# Reading a Helical Interface, One Substitution at a Time

The target is a probable chorismate pyruvate-lyase from Rheinheimera, and the sequence shown may be one domain of it. The binder is a 65-residue minibinder. Everything below, structures and binding outcomes alike, is computed; nothing has been measured in a laboratory.

Target sequence: MIDVDMAPIWQANWSEHKPEGITPIWLDWLLEAGSLTARLQRTGRAFSLHLVRQQDIELPAFLQQRWQTRHGLLREVVLLLDQQPCIYAQSFLPDHTVLALQPLAMLGAVPLGHYIFTQPELSRSTIEIAEFAEGLQLPGLGVLPQLWGRRSYFTLSQHELLVQELYLPALTEFI

Starting binder sequence: MKISEEQRRIVKLLLSIAKAGPTYGFAVRVLKAMGNDEAFYEAIVEAFRENGFDPEKFKRLVAES

Predicted starting complex, target first:
């Protein structure tokens, strides 16, 4: 019997380079330079968001090193088209970003992209892509096949956050 | 008991975080970072009480920090 625990942090070999074996259409979606939420909405399908959790956490070691702070806020959401889960997203906000950019912590069921992509001082790091072997488990989604994920750091007014997104199998029906 | 406009905005933030998941640790860290202002402390306690959260747990964590 395997004891299945949900990992709060996805371990992956993140890279700025194009992965091998990826189709052009998947790559185009992973490298979306604008709001992924807006792109999902442009499909014309019924868009919805499920807030999985938002909680105070001790940040993973690489973020503690990057931000020189121990704690932050974790926000996890699922973005759905026609009630099918398409994106599982994690946002990490260090304490100083939560305090400086308070609307980000008060979003509830409002998509992050609706707020951040309207901000004139937004900048974004190079998008990194990772391949996740089959067997990853996510809340309410069971055991998943091989997935693609992306991450990038967003900066607003000199305050940074990390967004990591897993592209779920149902998205293939809408690409 | 008078608190600044910024402190009032932060109280709303703390309530929003608590509604999404009970995390009093962030509230303790924020209070400490803002100088352990007594009026601000009391405003947080009152806000948690008025909104059905656990102000006694928050107080306990403050005392332990």
């Amino acid at each position: 019997m395997i004891d299945v625990d949900m990992a709060p942090i996805w371990q992956a070999n993140w890279s700025e380079h194009k992965p091998e074996g990826i189709t052009p259409i998947w790559l185009d979606w992973l490298l979306e330079a604008g709001s992924l939420t807006a792109r999902l909405q442009r499909t014309g399908r019924a868009f919805s968001l499920h807030l999985v959790r938002q909680q105070d956490i001790e940040l993973p070691a690489f973020l503690q090193q990057r931000w020189q702070t121990r704690h932050g806020l974790l926000r996890e959401v699922v973005l759905l088209l026609d009630q099918q889960p398409c994106i599982y997203a994690q946002s990490f906000l260090p304490d100083h970003t939560v305090l400086a950019l308070q609307p980000l912590a008060m979003l509830g069921a409002v998509p992050l992209g609706h707020y951040i992509f309207t901000q004139p001082e937004l900048s974004r790091s190079t998008i990194e892509i990772a391949e996740f072997a089959e067997g990853l488990q996510l809340p309410g989604l069971g055991v998943l096949p091989q997935l693609w994920g992306r991450r990038s750091y967003f900066t607003l007014s000199q305050h940074e956050l990390l967004v990591q997104e897993l592209y779920l199998p149902a998205l293939t029906e809408f690409i | 008991m008078k608190i600044s406009e910024e402190q009032r905005r932060i109280v709303k933030l703390l309530l929003s975080i608590a509604k999404a998941g009970p995390t009093y640790g962030f509230a303790v860290r924020v209070l400490k970072a803002m100088g352990n202002d007594e009026a601000f402390y009391e405003a947080i306690v009152e806000a948690f009480r008025e909104n059905g959260f656990d102000p006694e747990k928050f107080k306990r964590l403050v005392a332990e920090s």

## The site and the starting interface

The target offers two surfaces side by side. One is a helix carrying Asp95, Val98, Leu99, Gln102, Ala105 and Met106. The other is built from strands and carries Leu51, Gln54, Gln55, Asp56 and His71. The site is therefore greasy in the middle, with two acidic residues, Asp56 and Asp95, close by.

The binder answers with two helices and the loop between them. On its first helix, Leu13 lies against Val98, Gln102, Ala105 and Met106. Ser16 touches Met106, Ile17 meets Leu73 and Ala105, and Ala20 touches Gln54. In the loop, Thr23 sits against Asp56. On the second helix, Phe26 covers Asp56, Asp95, Val98 and Leu99, Val30 touches Leu99, and Arg29 forms salt bridges with Asp56 and Asp95 while resting on His71.

Each mutant below is compared with the incumbent, the best design so far. Each heading names the substitution, so pause there and guess the outcome.

## R29E

This substitution on the binder's second helix scores far below the incumbent, a large predicted loss. In the incumbent, Arg29 pairs with the target's Asp56 and Asp95 and lies on His71. For Glu29 the model finds no placement it trusts, so there are no new contacts to read. The likely reason is charge: glutamate brings a negative group to a spot already lined with two. The starting design remains the incumbent.

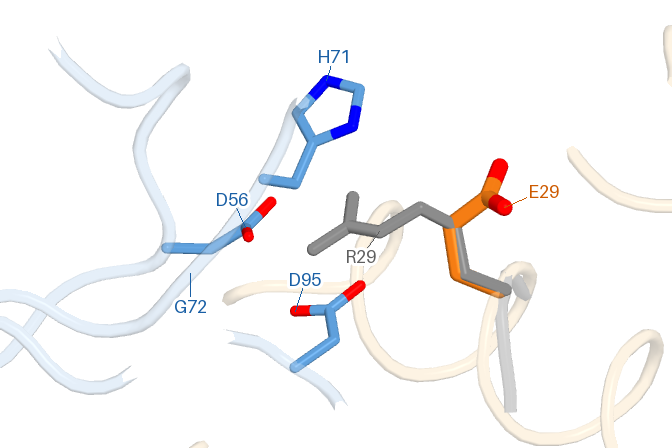
Close-up of R29E laid onto the earlier design's pose, with the old side chain in gray, the new one in orange and target residues Asp56, His71, Gly72 and Asp95 in blue. Dashes in these pictures mark polar contacts in a single prediction; the text follows the consensus of the predictions, so the two can differ.

## F26A

A large predicted loss follows here too, and the incumbent stays. Phe26, near the start of the second helix, spreads over the target's Asp56, Asp95, Val98 and Leu99. With alanine the modelled complex is no longer well defined. Probably the small methyl group leaves too little hydrophobic surface to cover Val98 and Leu99.

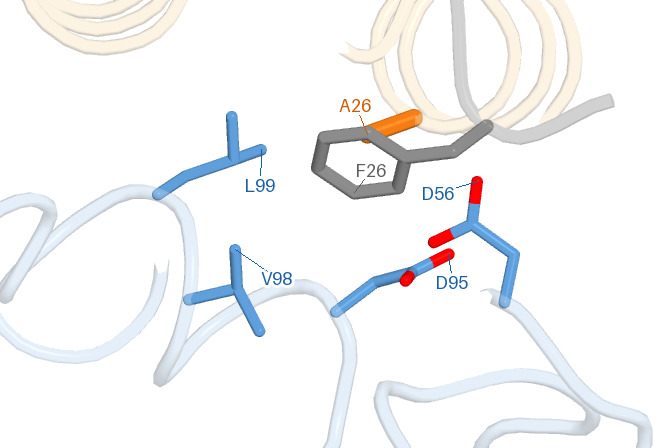
Close-up of F26A, with target residues Asp56, Asp95, Val98 and Leu99.

## G25Y

The tyrosine mutant scores below the incumbent, which is kept. Gly25 sits just before Phe26 and makes only marginal contact with the target's Asp56. Tyr25 does no more than that, despite its size. The contacts do not explain the predicted loss; one possibility is that a bulky side chain fits poorly where glycine had none.

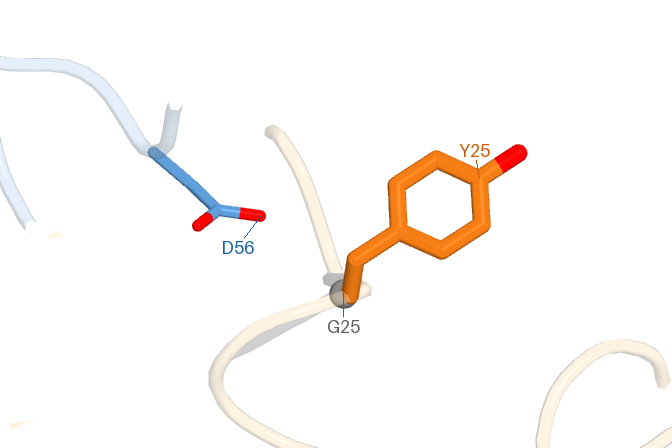
Close-up of G25Y, with target residue Asp56.

## R29Q

Glutamine at position 29 scores far below the incumbent, so Arg29 stays. The arginine's salt bridges to Asp56 and Asp95 need a positive charge, and glutamine has none. The model offers no reliable pose for this mutant. Glutamine is polar and fairly long, so the missing charge is the plausible culprit.

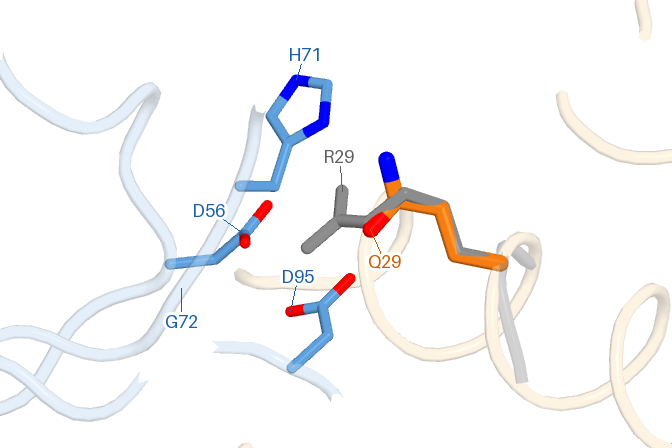
Close-up of R29Q laid onto the earlier design's pose, with target residues Asp56, His71, Gly72 and Asp95.

## G25R

Arginine at position 25 brings a predicted loss, and the incumbent is unchanged. On paper, a positive charge near the target's Asp56 looks attractive. In the model, Arg25 makes only the same slight contact with Asp56 that Gly25 did, while neighboring Phe26 loses its contact with Leu99. As with tyrosine, added bulk at this position may be the problem.

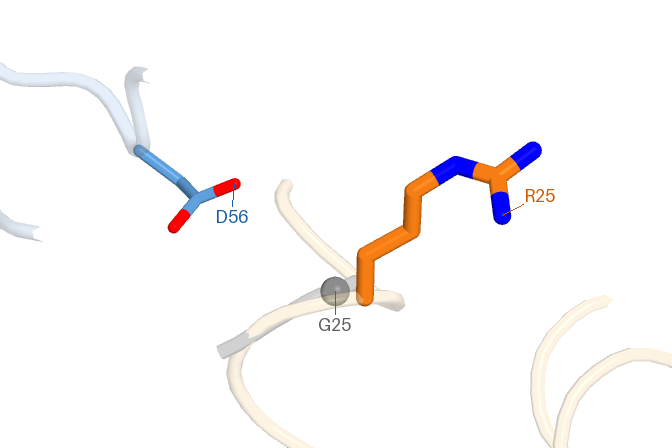
Close-up of G25R, with target residue Asp56.

## A33K

This mutant scores above the incumbent and replaces it. Ala33, further along the second helix, has no steady contact with the target. Lys33 reaches the target's Leu99 and rests against it, while Phe26 gives up its contact with Asp56. The predicted gain plausibly comes from length: lysine's hydrocarbon chain can cover a leucine that alanine is too short to reach.

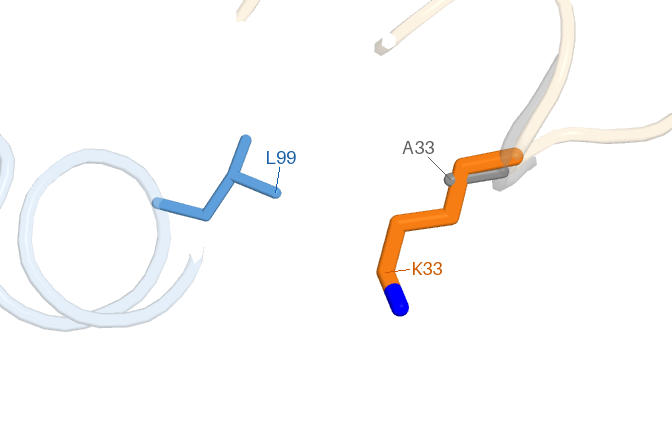
Close-up of A33K, with target residue Leu99.

## A20Q

Glutamine at position 20 scores level with the incumbent, with no clear predicted gain or loss, so it is not carried forward. Ala20, at the end of the first helix, touches only the target's Gln54. Gln20 touches Leu51, Gln54 and Gly108, and its side chain hydrogen-bonds to the backbone of Ala105. That is a much fuller list for no better a score. Perhaps the cost of burying a polar group cancels what the new contacts bring.

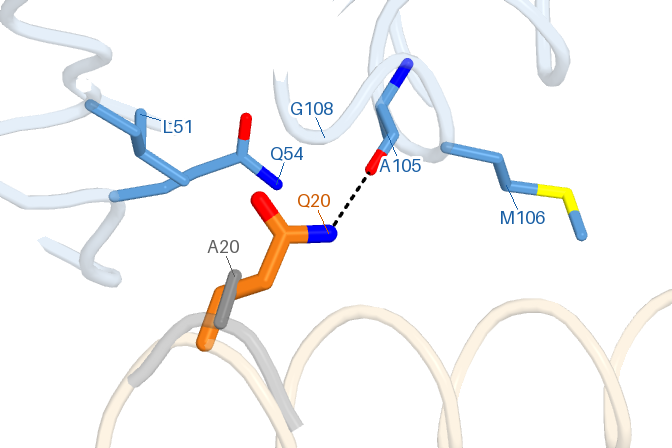
Close-up of A20Q, with target residues Leu51, Gln54, Ala105, Met106 and Gly108.

## I17F

Phenylalanine at position 17 scores below the incumbent, which holds its place. Ile17, in the middle of the first helix, sits against the target's Leu73 and Ala105. Phe17 keeps Leu73 but exchanges Ala105 for Gln54. Both side chains are hydrophobic, so size is the likelier issue: the larger ring seems not to fit the space that isoleucine fills.

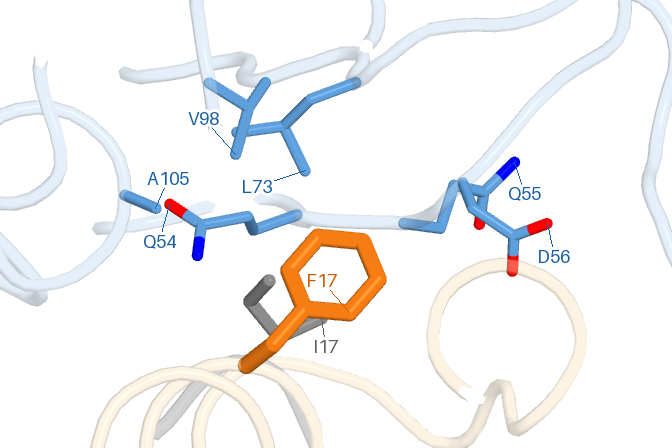
Close-up of I17F, with target residues Gln54, Gln55, Asp56, Leu73, Val98 and Ala105.

## R29N

Asparagine at position 29 gives another large predicted loss, and the incumbent survives. The salt bridges to the target's Asp56 and Asp95 have no counterpart here, since asparagine is uncharged and also shorter than arginine. The model cannot settle on a convincing complex. Loss of the positive charge again accounts for the result most simply.

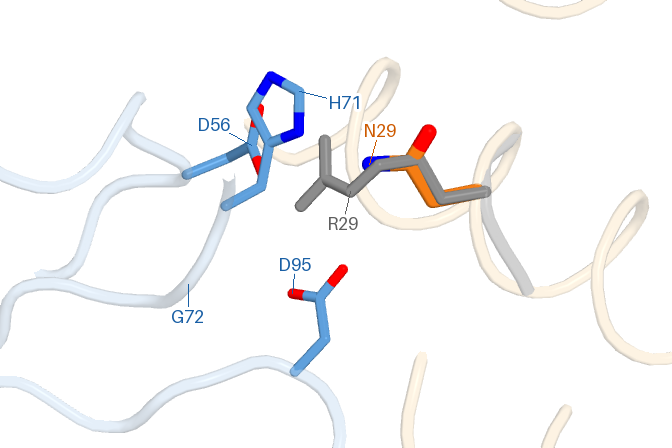
Close-up of R29N laid onto the earlier design's pose, with target residues Asp56, His71, Gly72 and Asp95.

## F26Y

Tyrosine at position 26 scores far below the incumbent, even though it differs from phenylalanine by a single hydroxyl. Phe26 covers the target's Asp95, Val98 and Leu99. Tyr26 keeps Asp95 and Val98, and its side chain hydrogen-bonds to the backbone of Leu99. Its own backbone also hydrogen-bonds to Asp56. Elsewhere, Ile10 gains contact with Leu99 as Val30 loses it. The hydrogen bonds evidently do not rescue the score; a polar group placed against a hydrophobic patch may cost more than it returns. Phe26 stays.

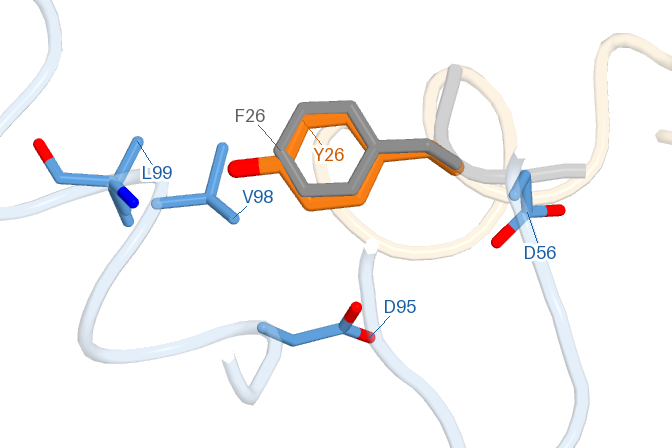
Close-up of F26Y, with target residues Asp56, Asp95, Val98 and Leu99.

## R29P

Proline at position 29 also scores far below the incumbent, which is retained. It can neither pair with the target's Asp56 and Asp95 nor carry any charge, and the predicted complex becomes unreliable. Proline is also a poor fit within a helix, so this mutant says less about charge than the glutamine and asparagine versions do.

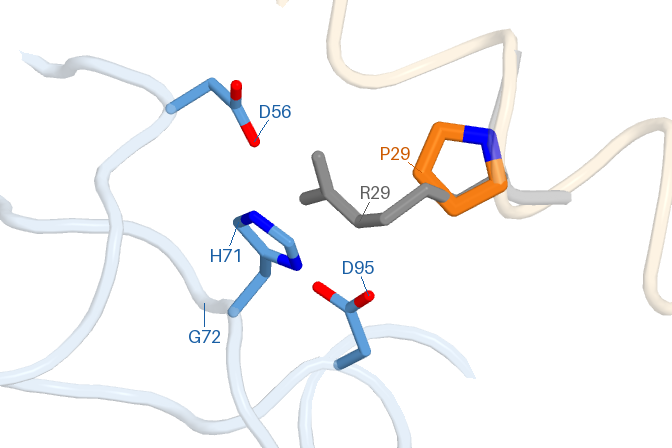
Close-up of R29P laid onto the earlier design's pose, with target residues Asp56, His71, Gly72 and Asp95.

## R29Q, revisited

Glutamine returns at position 29, this time in a binder that already carries Lys33. The predicted loss is again large, and the incumbent stands. Arg29 had kept its salt bridges to the target's Asp56 and Asp95 and its contact with His71; Gln29 yields no dependable pose. The positive charge of Lys33, which rests on Leu99, apparently does not make up for the one removed.

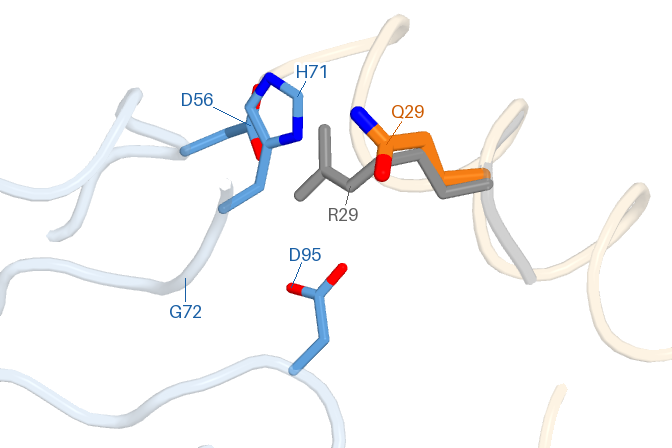
Close-up of R29Q laid onto the earlier design's pose, with target residues Asp56, His71, Gly72 and Asp95.

## A20L

Leucine at position 20 scores above the incumbent and becomes the new one. Where Ala20 touches only the target's Gln54, Leu20 adds Met106 and Gly108. Leu13 loses its contact with Val98 in the same model. The predicted gain fits a simple idea: a larger hydrophobic side chain covers more of this surface without bringing a polar group to bury.

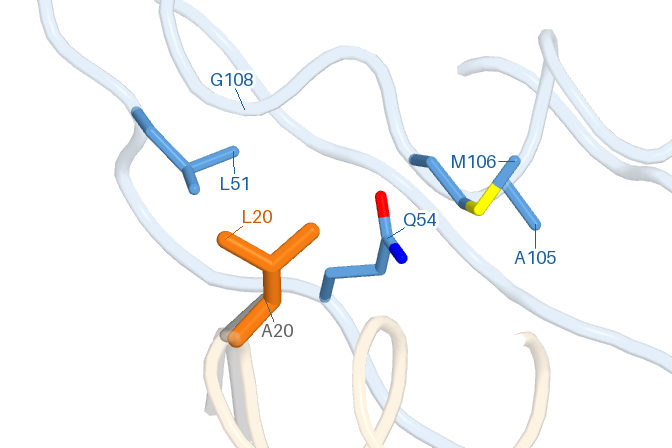
Close-up of A20L, with target residues Leu51, Gln54, Ala105, Met106 and Gly108.

## G21D

Aspartate at position 21 scores far above the incumbent, a large predicted gain, and is carried forward. Gly21, in the loop, has only a faint contact with the target's Gln54. Asp21 rests on Gln55, and its side chain hydrogen-bonds to the backbone of Asp56.

The surroundings shift as well. Ile10 gains Leu99, Leu13 regains Val98, and Leu20 gains Leu51 but gives up Met106 and Gly108, while Thr23 lets go of Asp56. An acidic residue near Asp56 looks risky, but the new bond is to backbone, which may be why the charge is tolerated. How much of the gain belongs to that bond and how much to the shifts cannot be separated.

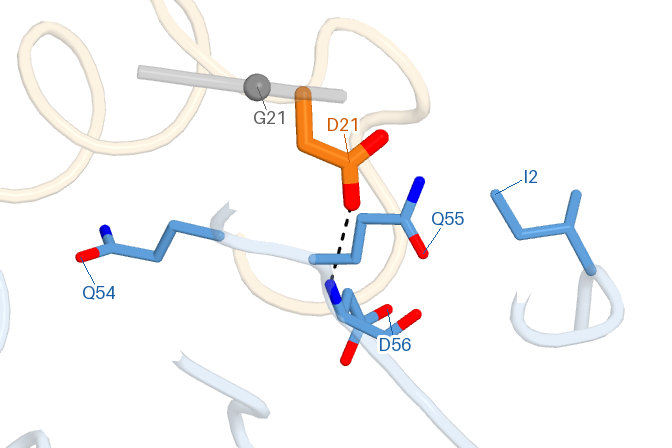
Close-up of G21D, with target residues Ile2, Gln54, Gln55 and Asp56.

## I17F, revisited

Phenylalanine is placed at position 17 again, now alongside Leu20, Asp21 and Lys33. It scores far below the incumbent, a heavier predicted loss than before. Ile17 now touches only the target's Ala105, yet replacing it leaves no pose the model trusts. Excess size remains the most plausible reason, and Ile17 stays.

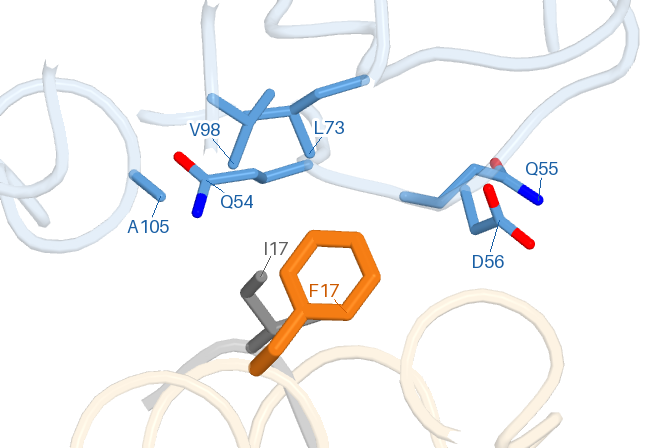
Close-up of I17F, with target residues Gln54, Gln55, Asp56, Leu73, Val98 and Ala105.

## F26H

Histidine at position 26 scores far below the incumbent, which is kept. Phe26 covers the target's Asp95, Val98 and Leu99, and its backbone hydrogen-bonds to Asp56. With His26 the modelled interface loses its definition. Histidine is aromatic too, so a ring alone is not enough; its polarity is the likely handicap beside Val98 and Leu99.

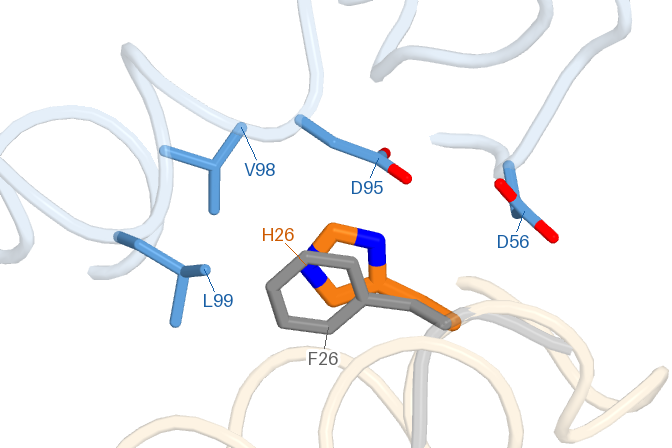
Close-up of F26H laid onto the earlier design's pose, with target residues Asp56, Asp95, Val98 and Leu99.

## L20F

Phenylalanine at position 20 scores far below the incumbent, so Leu20 remains. Its own contacts do not show why, because Phe20 touches the target's Leu51 and Gln54 just as Leu20 does. The differences lie nearby: Asp21 now presses against Asp56, placing like charges close together, and Ile10 loses Leu99. The larger ring may be disturbing its neighbors.

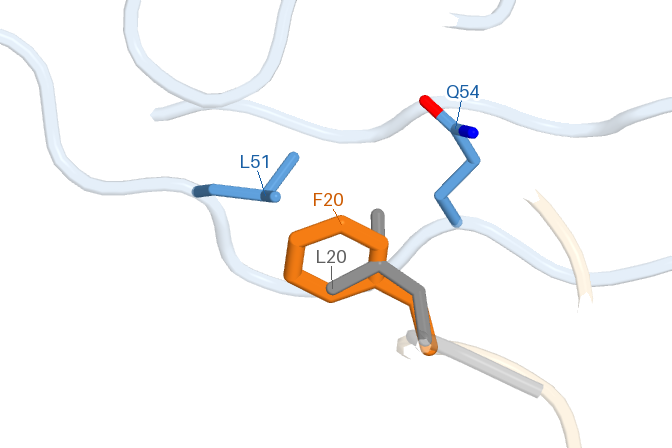
Close-up of L20F, with target residues Leu51 and Gln54.

## The final design

The best design is the incumbent left standing: the starting binder with A33K, A20L and G21D. It scores far above the start, and its interface is modelled with confidence.

Final binder sequence: MKISEEQRRIVKLLLSIAKLDPTYGFAVRVLKKMGNDEAFYEAIVEAFRENGFDPEKFKRLVAES

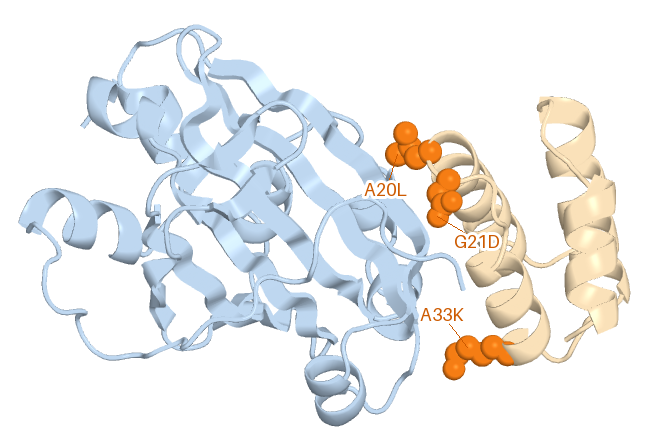
The whole final complex, with the target in pale blue, the binder in pale orange and the side chains that differ from the start as orange spheres.

## What this target wants from a binder

The predictions favor a hydrophobic core with one well-placed positive charge. Arg29 is the clearest requirement. It faces the target's Asp56 and Asp95, and glutamate, glutamine, asparagine and proline all fail there. Lysine was not tried, so the need for arginine in particular is unproven.

Position 26 calls for phenylalanine, set against Asp95, Val98 and Leu99. Alanine, tyrosine and histidine all bring large predicted losses, so both the size of the side chain and its lack of polar groups appear to matter.

On the first helix, size needs care. Position 17 prefers isoleucine to phenylalanine in both backgrounds tried. Position 20 favors leucine: glutamine merely matches alanine, and phenylalanine is far worse than leucine.

Around the edges, Lys33 is favored for reaching Leu99, and Asp21 for its hydrogen bond to the backbone of Asp56, though neighboring contacts moved in both cases. Gly25 is best left alone, since tyrosine and arginine both score lower. Ile10, Leu13, Ser16 and Val30 also touch the target in the final model, but they were never varied, so their importance is untested.

Above all, the predictions advise against removing the positive charge at position 29, adding polar groups at position 26, or assuming that a longer list of contacts means a better binder.